# Mutating a nanobody against a universally conserved TACK group protein

The target is a universally conserved protein from the TACK group: MEKRLRLPPRIKVLEALSAIADGRVRREGDHYVIVSSDGSRSYTVYLDEAKGLVYSNDNGTVYRGYVGYPIMAVLMMLGLLSFSKELSEGLRGIPWRELNEKYKNYSMVMDIIRRRIGEDKWPLYEKFIDEVLGELRKLNLRLMDKK

The starting nanobody, numbered sequentially along its chain: QVQLQESGGGLVQAGGSLRLSCAASGGTSSIAAMAWFRQAPGKAREFAAGILILSGITDYEDSVKGRFTISRDNAKNTMYLQMNSLKPEDTAVYYCAAAEYVRRSSPWREEYFDYWGKGTQVTVSS

Structure prediction before any mutation:
């Protein structure tokens, strides 16, 4: 029986939007490739929509068992998760790997992003995160093994 | 800010074909989806065909599936609707629409579209 993926940390929804806005997601035949924010890594995503199965080799998915941001970015591109072009543009160019390595604390990195976005727009991001997490819960995605 | 302009409407005999165009202009586009809606005389405006900008995935209202094809030319910022095997019941004003936000549960509801063209008349004679 395939393992059910847990919901990700909230910040990973923003990392998914950022990956799309940065142009770091591309389709390659039957799968997708996502390049990390600093270009140092690439992730591979396979999706079997009919069976609700997904593969990704990002650390969150592999080692923490949650829906990683590469998976969410692919789902957003395919219309299987909600997506806001405007909100994604506000997350362009964020050095996610540098920030996560420096602070090792999602709340601190979220505070940095919130200040960049501004208090007038931040509630829109919070609402979007809640919507996506609710959609992921209903999708009930399970991890497939790569062949 | 985003402006949409339709063209290609007209009079055509049943069984014929038309190709509608929707040219998008304005600043850097925040558009996530585009669609064609149509309004027949005396009826509500309804979804006909749509396309997701990021993936190119298309969707169609049941009555036009297999006859209508939506497409997009990224270089020209233009969306097309190829309408084949036209029927008198396809007679309507066709509107181009664009949305900044894609909602998974109800992506093609009229109220979710932020920008609208003025419409182009399609008349299919028997």
């Amino acid at each position: 029986m395939e393992k059910r993926l847990r919901l990700p940390p909230r910040i990973k929804v923003l990392e998914a939007l950022s990956a799309i806005a940065d142009g770091r997601v591309r389709r390659e035949g039957d799968h997708y490739v996502i390049v990390s924010s600093d270009g140092s890594r690439s992730y591979t995503v396979y999706l079997d929509e009919a069976k609700g199965l997904v593969y990704s080799n990002d650390n969150g998915t592999v080692y923490r068992g949650y829906v990683g941001y590469p998976i969410m970015a692919v789902l957003m591109m395919l219309g299987l998760l909600s997506f806001s072009k405007e909100l994604s543009e506000g997350l362009r160019g964020i050095p996610w790997r540098e920030l996560n390595e420096k602070y090792k604390n999602y709340s601190m990195v979220m505070d940095i992003i919130r200040r960049r976005i501004g208090e007038d727009k931040w509630p829109l991001y919070e609402k979007f995160i809640d919507e996506v997490l609710g959609e992921l819960r209903k999708l009930n995605l399970r991890l497939m093994d790569k062949k | 800010q985003v402006q949409l302009q339709e063209s290609g409407g007209g009079l055509v005999q049943a069984g014929g074909s038309l190709r509608l165009s929707c040219a998008a202009s304005g600043g850097t586009s925040s558009i996530a989806a585009m669609a064609w809606f149509r309004q027949a005389p005396g009826k509500a405006r309804e979804f006909a065909a749509g396309i997701l900008i990021l993936s190119g995935i298309t969707d169609y209202e049941d009555s036009v599936k297999g006859r209508f094809t939506i497409s997009r030319d990224n270089a020209k910022n233009t969306m097309y609707l190829q309408m084949n095997s036209l029927k008198p019941e396809d007679t309507a004003v066709y509107y181009c629409a664009a949305a900044e936000y894609v909602r998974r549960s109800s992506p093609w509801r009229e109220e979710y579209f932020d920008y609208w063209g003025k419409g182009t008349q399609v008349t299919v004679s028997s």

All structures and binding changes here are computational predictions, and none has been confirmed by measurement.

## Leu52→Ile

Leu52, in the nanobody's CDR2, only grazes target Leu78 and Gly79. Does Leu52→Ile leave predicted binding unchanged?

No, predicted binding goes down, and the starting design remains the incumbent. The variant cannot be placed on the target with confidence. Such faint original contacts do not explain the loss, though moving the side chain's branch closer to the backbone may disturb the shape of CDR2.

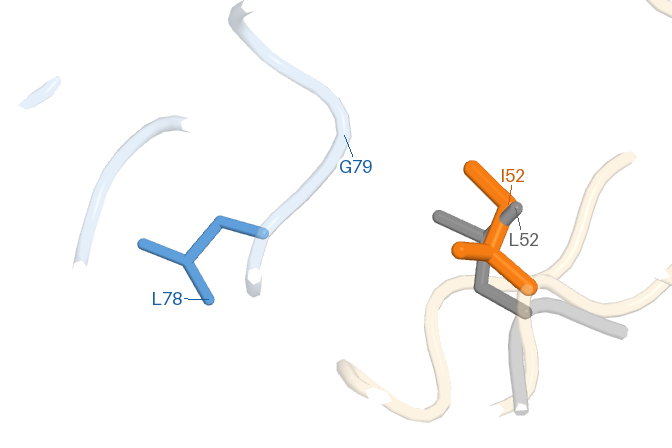
Leu52→Ile beside target Leu78 and Gly79, with the old side chain in gray, the new one in orange and target residues in blue. In every panel, a dashed line is a polar contact in that particular model; the text counts only contacts that most of the models share.

## Arg104→Ala

Arg104 in CDR3 lies against target Leu80, Leu81 and Glu135. Its side chain hydrogen-bonds to the Leu80 backbone, and its own backbone bonds to target Ser82. Is Arg104→Ala a predicted gain, a loss or neutral?

It is a large predicted gain, and the variant becomes the incumbent. Alanine gives up the bond to Leu80 and the contact with Glu135, but still touches both leucines and bonds to Ser82. Holding a long, charged side chain against those leucines probably costs more in lost freedom and hydration than its extra contacts repay.

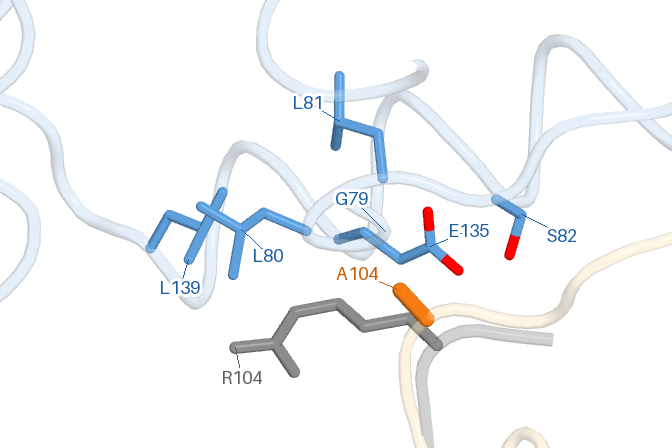
Arg104→Ala with target Leu80, Leu81, Ser82 and Glu135.

## Ile57→Val

Ile57 in CDR2 rests on Leu78, a helical residue of the target. Should I prioritize Ile57→Val when choosing which binders to make?

Yes, predicted binding rises, and this variant takes over as incumbent. Valine only brushes Leu78, so added contact is not the explanation. A branched hydrophobic side chain one carbon smaller may simply fit more comfortably.

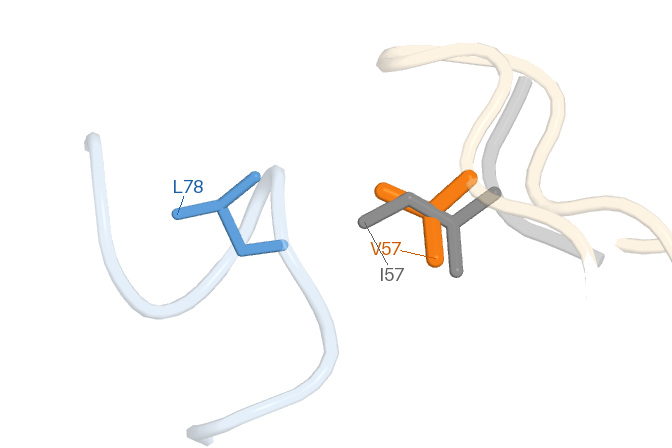
Ile57→Val next to target Leu78.

## Ser55→Ala + Pro107→Arg + Tyr112→Asn

Ser55 in CDR2 hydrogen-bonds to the backbone of target Met77, while Pro107 and Tyr112 in CDR3 have no lasting contact with the target. Do these three mutations together leave predicted binding unchanged?

No, predicted binding goes up, and all three are carried forward. Ala55 trades the hydrogen bond for nonpolar contact with Met77. Arg107 reaches target Gly79 and bonds to its backbone, while Asn112 stays clear of the target. Elsewhere, the nanobody's Val57 settles onto target Leu78, and its Tyr101 loses contact with target Ser82. The new contacts plausibly help, but no single mutation can be credited.

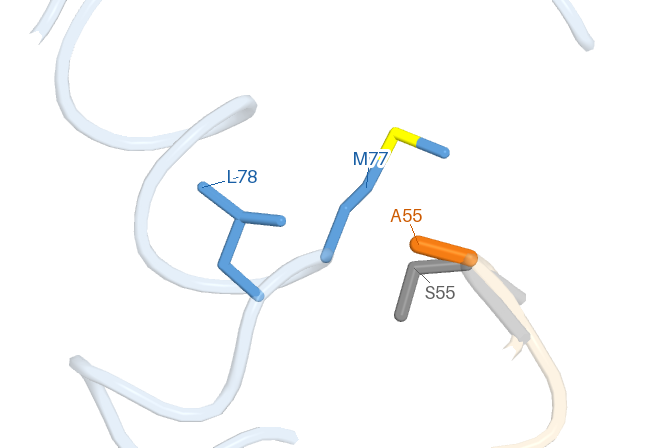
Ser55→Ala with target Met77 and Leu78.

## Val57→Ala

In the incumbent, Val57 sits against target Leu78. Would you label Val57→Ala a gain, a loss or neutral for predicted binding?

It is a predicted loss, so valine stays. Alanine makes no consistent contact with the target. Since valine also outperforms isoleucine, the position seems to have a preferred size, big enough to reach Leu78 but no bigger.

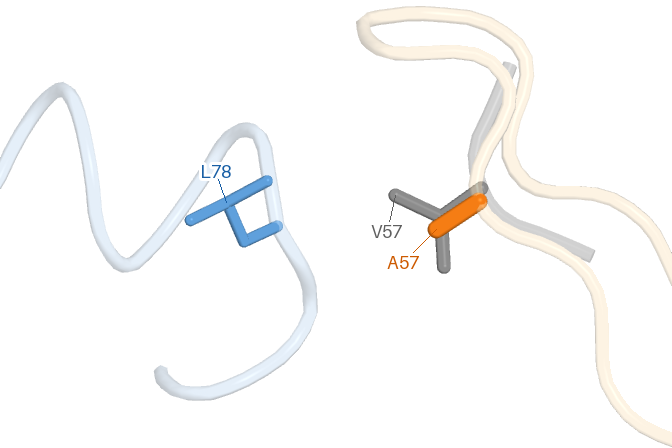
Val57→Ala near target Leu78.

## Glu100→His

Glu100 in CDR3 shares a backbone-to-backbone hydrogen bond with target Lys85, and its negative charge sits close to that of target Glu86. Does Glu100→His deserve priority?

There is no particular reason to favor it: predicted binding is about the same, and the incumbent stands. Histidine keeps the backbone bond and both touches and hydrogen-bonds to Glu86, while the nanobody's Tyr101 regains contact with target Ser82. These apparent improvements bring no clear benefit, perhaps because water already softens the repulsion and competes for the new bond.

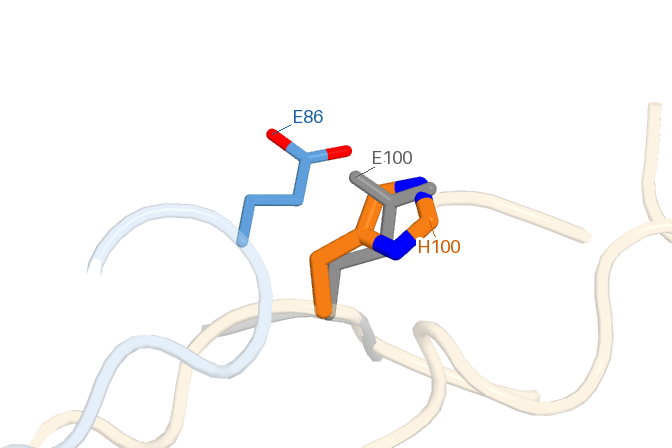
Glu100→His beside target Glu86.

## Ser30→Thr

Ser30 in CDR1 makes only glancing contact with target Lys85. Does Ser30→Thr leave predicted binding unchanged?

Yes, it is essentially unchanged, and serine is retained. Threonine touches Lys85 just as lightly, so its extra methyl group apparently finds little to interact with.

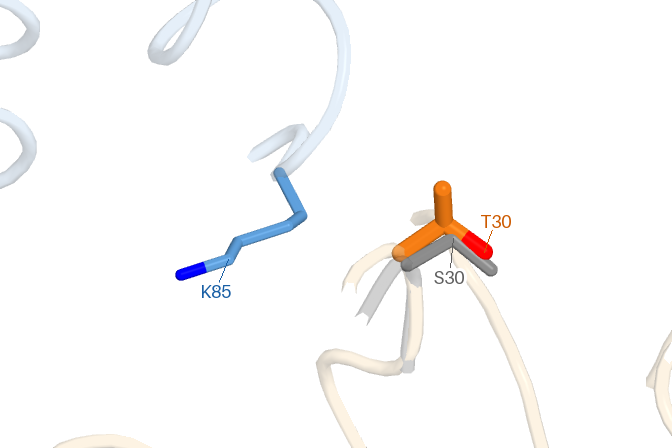
Ser30→Thr with target Lys85.

## Val57→Tyr + Arg103→Leu + Arg107→Thr

Val57 contacts target Leu78. In CDR3, Arg103 forms a salt bridge with target Glu131, and Arg107 lies against target Gly79 and bonds to its backbone. Is this triple variant a predicted gain, a loss or neutral?

It is a large predicted loss, and none of the mutations is kept. Tyr57 hardly reaches Leu78 despite its bulk, and Thr107 only skims Gly79. Leu103 lies against Glu131 but cannot pair with its charge, and the nanobody's Tyr101 no longer packs against that glutamate. Replacing a salt bridge with a greasy neighbor is a plausible cost, but the blame cannot be divided among the three.

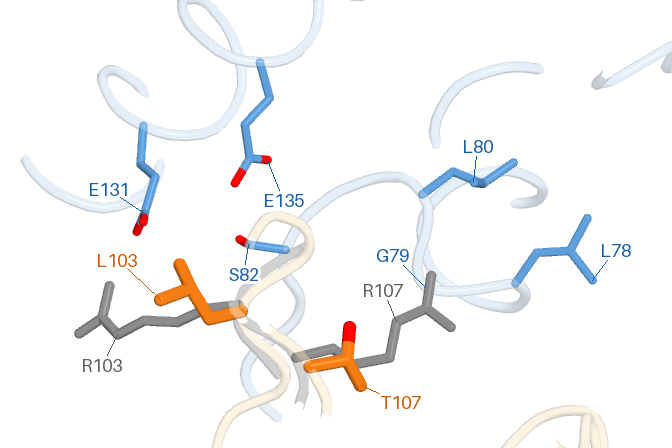
Arg103→Leu and Arg107→Thr with target residues including Gly79, Ser82 and Glu131.

## Ala104→Arg

Ala104 nestles against target Leu80 and Leu81, and its backbone bonds to target Ser82. Should I prioritize Ala104→Arg on the current incumbent?

No, predicted binding falls, and alanine stays. Arginine recovers its bond to the Leu80 backbone and its contact with target Glu135, but the nanobody's Val102 loses a backbone hydrogen bond to Ser82. The swap now favors alanine in both directions, which supports the inference that a long, charged side chain fits poorly here.

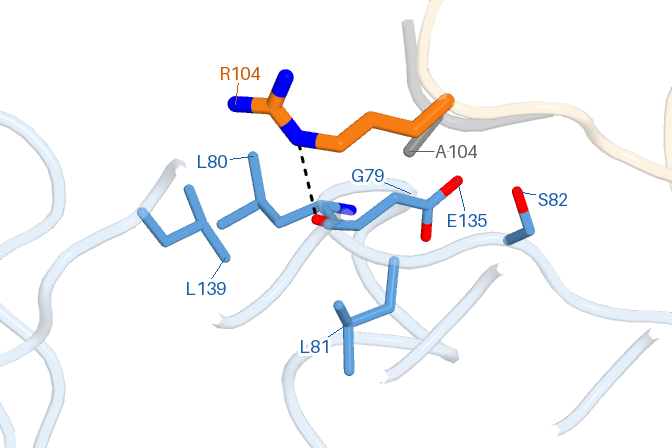
Ala104→Arg with target Leu80, Leu81, Ser82 and Glu135.

## Ser29→Gly

Ser29 in CDR1 is at the very edge of contact with target Lys85. Is predicted binding left unchanged by Ser29→Gly?

Yes, it stays about level, and the incumbent is kept. Glycine has the same marginal contact, suggesting that the serine side chain contributes little.

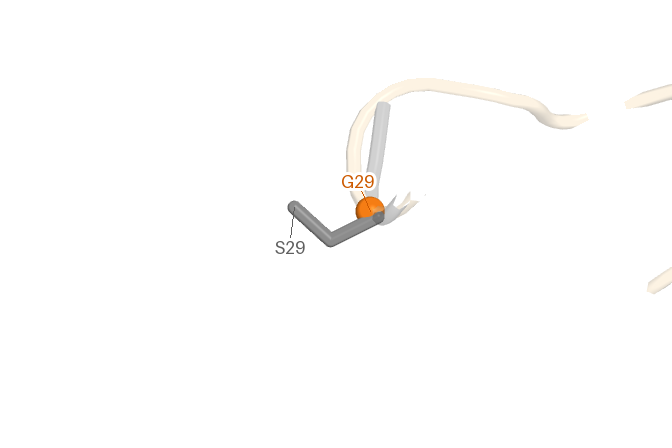
Ser29→Gly, with no target residue close enough to be drawn.

## Ser29→Thr

The same Ser29, with its faint touch on target Lys85, can also be enlarged. Does Ser29→Thr count as a predicted gain, a loss or neutral?

It is predicted to be roughly neutral and is not adopted. Threonine also just grazes Lys85. With smaller and larger residues behaving alike, this position appears too peripheral for modest changes to matter.

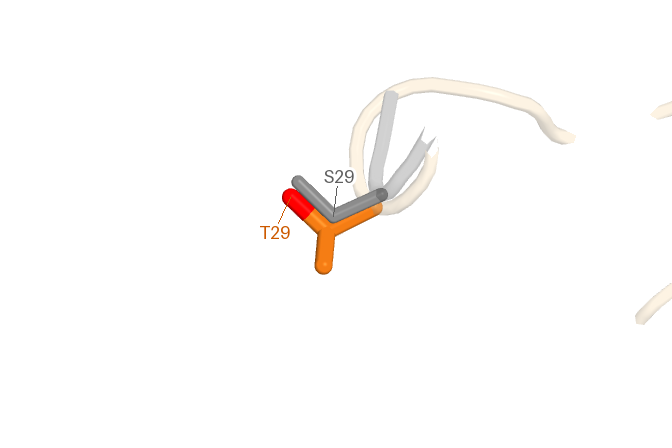
Ser29→Thr, with no target residue near enough to appear.

## Val102→His + Arg103→Asn + Ala104→Asn

In CDR3, the Val102 backbone hydrogen-bonds to target Ser82 and to the backbone of target Phe83. Arg103 pairs with target Glu131, and Ala104 touches target Leu80 and Leu81 while bonding to Ser82. Should this variant go high on my list?

No, predicted binding falls sharply, and the incumbent stands. No reliable bound arrangement emerges, so new contacts cannot be read. The mutations remove the charge partner of Glu131 and put polar groups where nonpolar ones lay along the target's loop. Either could hurt, and their effects are not separated.

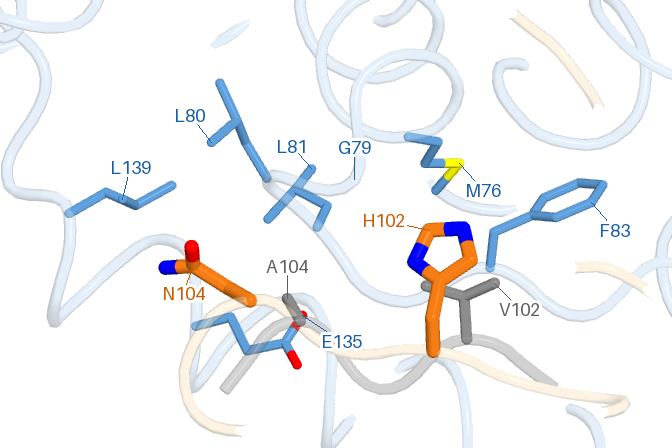
Val102→His and Ala104→Asn with target residues including Gly79, Leu80, Leu81 and Phe83.

## Leu54→Tyr

Leu54 in CDR2 fits against a hydrophobic patch formed by target Ile20, Met77 and Phe83. Does Leu54→Tyr leave predicted binding unchanged?

No, predicted binding goes down, so leucine is kept. Tyrosine touches the same patch and extends to target Lys85, and the nanobody's Tyr101 picks up target Ser82. The contacts alone do not account for the drop. A rigid ring with a polar tip may match this patch less well than leucine does.

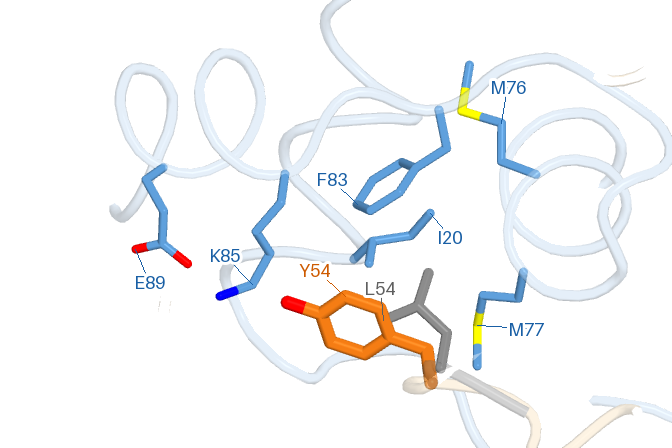
Leu54→Tyr with target Ile20, Met77, Phe83 and Lys85.

## Arg103→Lys

Arg103 supplies the salt bridge to Glu131 on a target helix. Is Arg103→Lys a predicted gain, a loss or neutral?

It is about neutral in the prediction, and arginine remains. Lysine loses the salt bridge and only lightly touches target Ser82 and Glu131, while the nanobody's Tyr101 gains contact with target Ser82 and Phe83. The bridge itself therefore seems dispensable. A nearby positive charge may be enough, or the Tyr101 contacts may compensate.

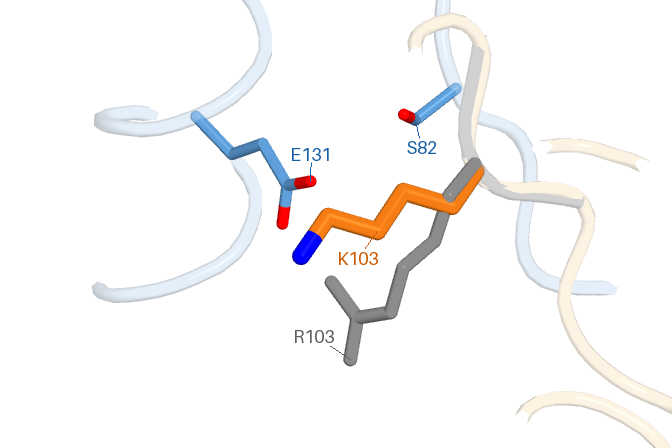
Arg103→Lys with target Ser82 and Glu131.

## Leu52→Pro + Tyr101→Phe + Arg103→Ser

Leu52 lightly touches target Met77, Leu78 and Gly79. Tyr101 in CDR3 lies against target Ser84, Phe128 and Glu131 and hydrogen-bonds to that glutamate, which also pairs with Arg103. Is this combination worth prioritizing?

No, predicted binding drops steeply, and the incumbent is retained. The variant has no dependable position on the target. Phenylalanine lacks the hydroxyl and serine lacks the charge that engaged Glu131, while proline could distort CDR2. Any or all of these may be responsible.

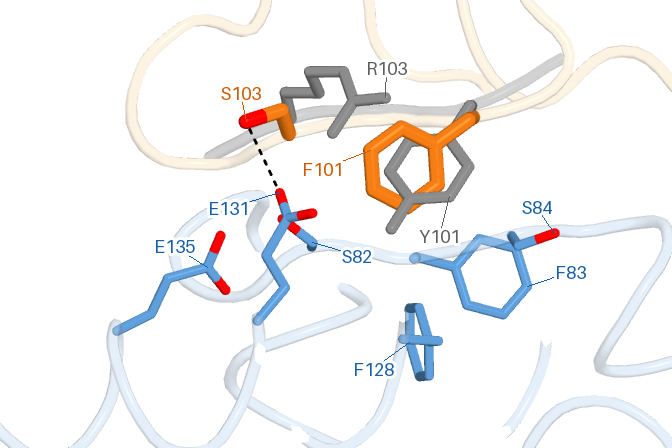
Tyr101→Phe and Arg103→Ser with target residues including Ser84, Phe128 and Glu131.

## Val102→Trp

Val102 holds the target's loop through backbone hydrogen bonds to Ser82 and Phe83. Does Val102→Trp leave predicted binding unchanged?

No, predicted binding goes up, and the variant becomes the incumbent. Tryptophan preserves those bonds, lays its ring against target Gly79 and hydrogen-bonds to that residue's backbone. The nanobody's Arg107 gives up Gly79, and its Glu100 loses the backbone bond to target Lys85. Glycine leaves its backbone exposed, and a broad ring with an NH donor probably covers it better than a flexible arginine.

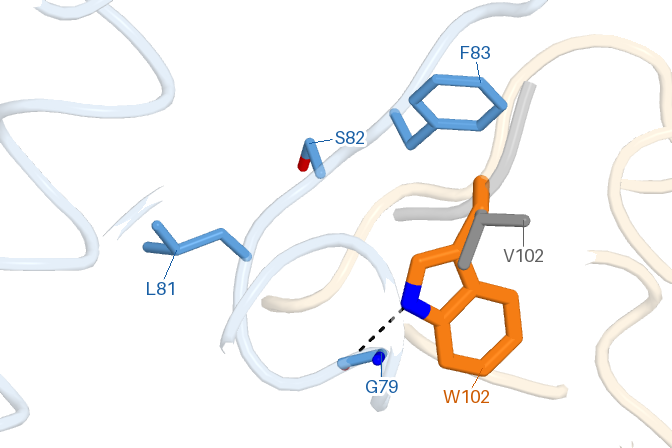
Val102→Trp with target Gly79, Leu81, Ser82 and Phe83.

## The resulting design

The best design carries Ser55→Ala + Ile57→Val + Val102→Trp + Arg104→Ala + Pro107→Arg + Tyr112→Asn. Its interface is modelled with confidence, and it is predicted to bind far better than the starting nanobody.

Its sequence is: QVQLQESGGGLVQAGGSLRLSCAASGGTSSIAAMAWFRQAPGKAREFAAGILILAGVTDYEDSVKGRFTISRDNAKNTMYLQMNSLKPEDTAVYYCAAAEYWRASSRWREENFDYWGKGTQVTVSS

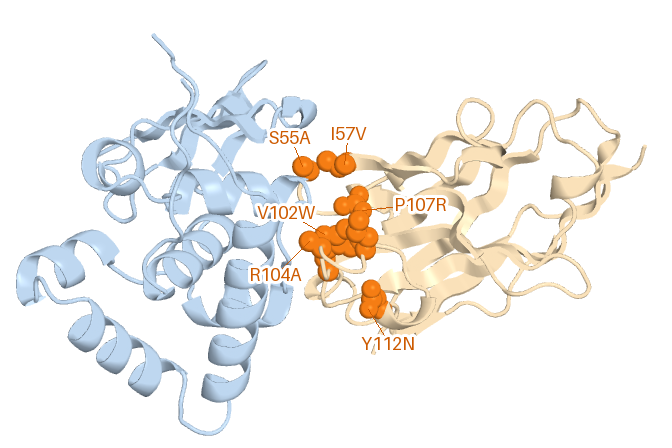
The whole final complex, with the target in pale blue, the nanobody in pale orange and side chains that differ from the start as orange spheres.

## What this target wants from a binder

The predictions favor a CDR3 that runs along the target's Gly79–Ser84 loop and holds it with backbone hydrogen bonds from nanobody positions 102 and 104. Tryptophan suits 102, where it covers target Gly79, and a small nonpolar alanine suits 104, beside target Leu80 and Leu81. Target Glu131 is met by the nanobody's Tyr101, which also lies against target Phe128, and by a positive residue at 103, where arginine and lysine do about equally well. The case for that tyrosine and that charge is indirect, since each is removed only alongside other mutations.

The hydrophobic surface of target Ile20, Met77, Leu78 and Phe83 is served by modest aliphatic side chains on the nanobody: Leu54, Val57, the unchanged Ala32, and Ala55, whose individual benefit is untested. The changes tried at nanobody positions 29, 30 and 100 make little predicted difference.

The predictions argue against arginine at 104, tyrosine at 54, isoleucine at 52 and shrinking 57 to alanine, and they counsel caution with combinations that strip the charge from 103. On this target, they favor a side chain of well-matched size and chemistry over one that merely touches more residues.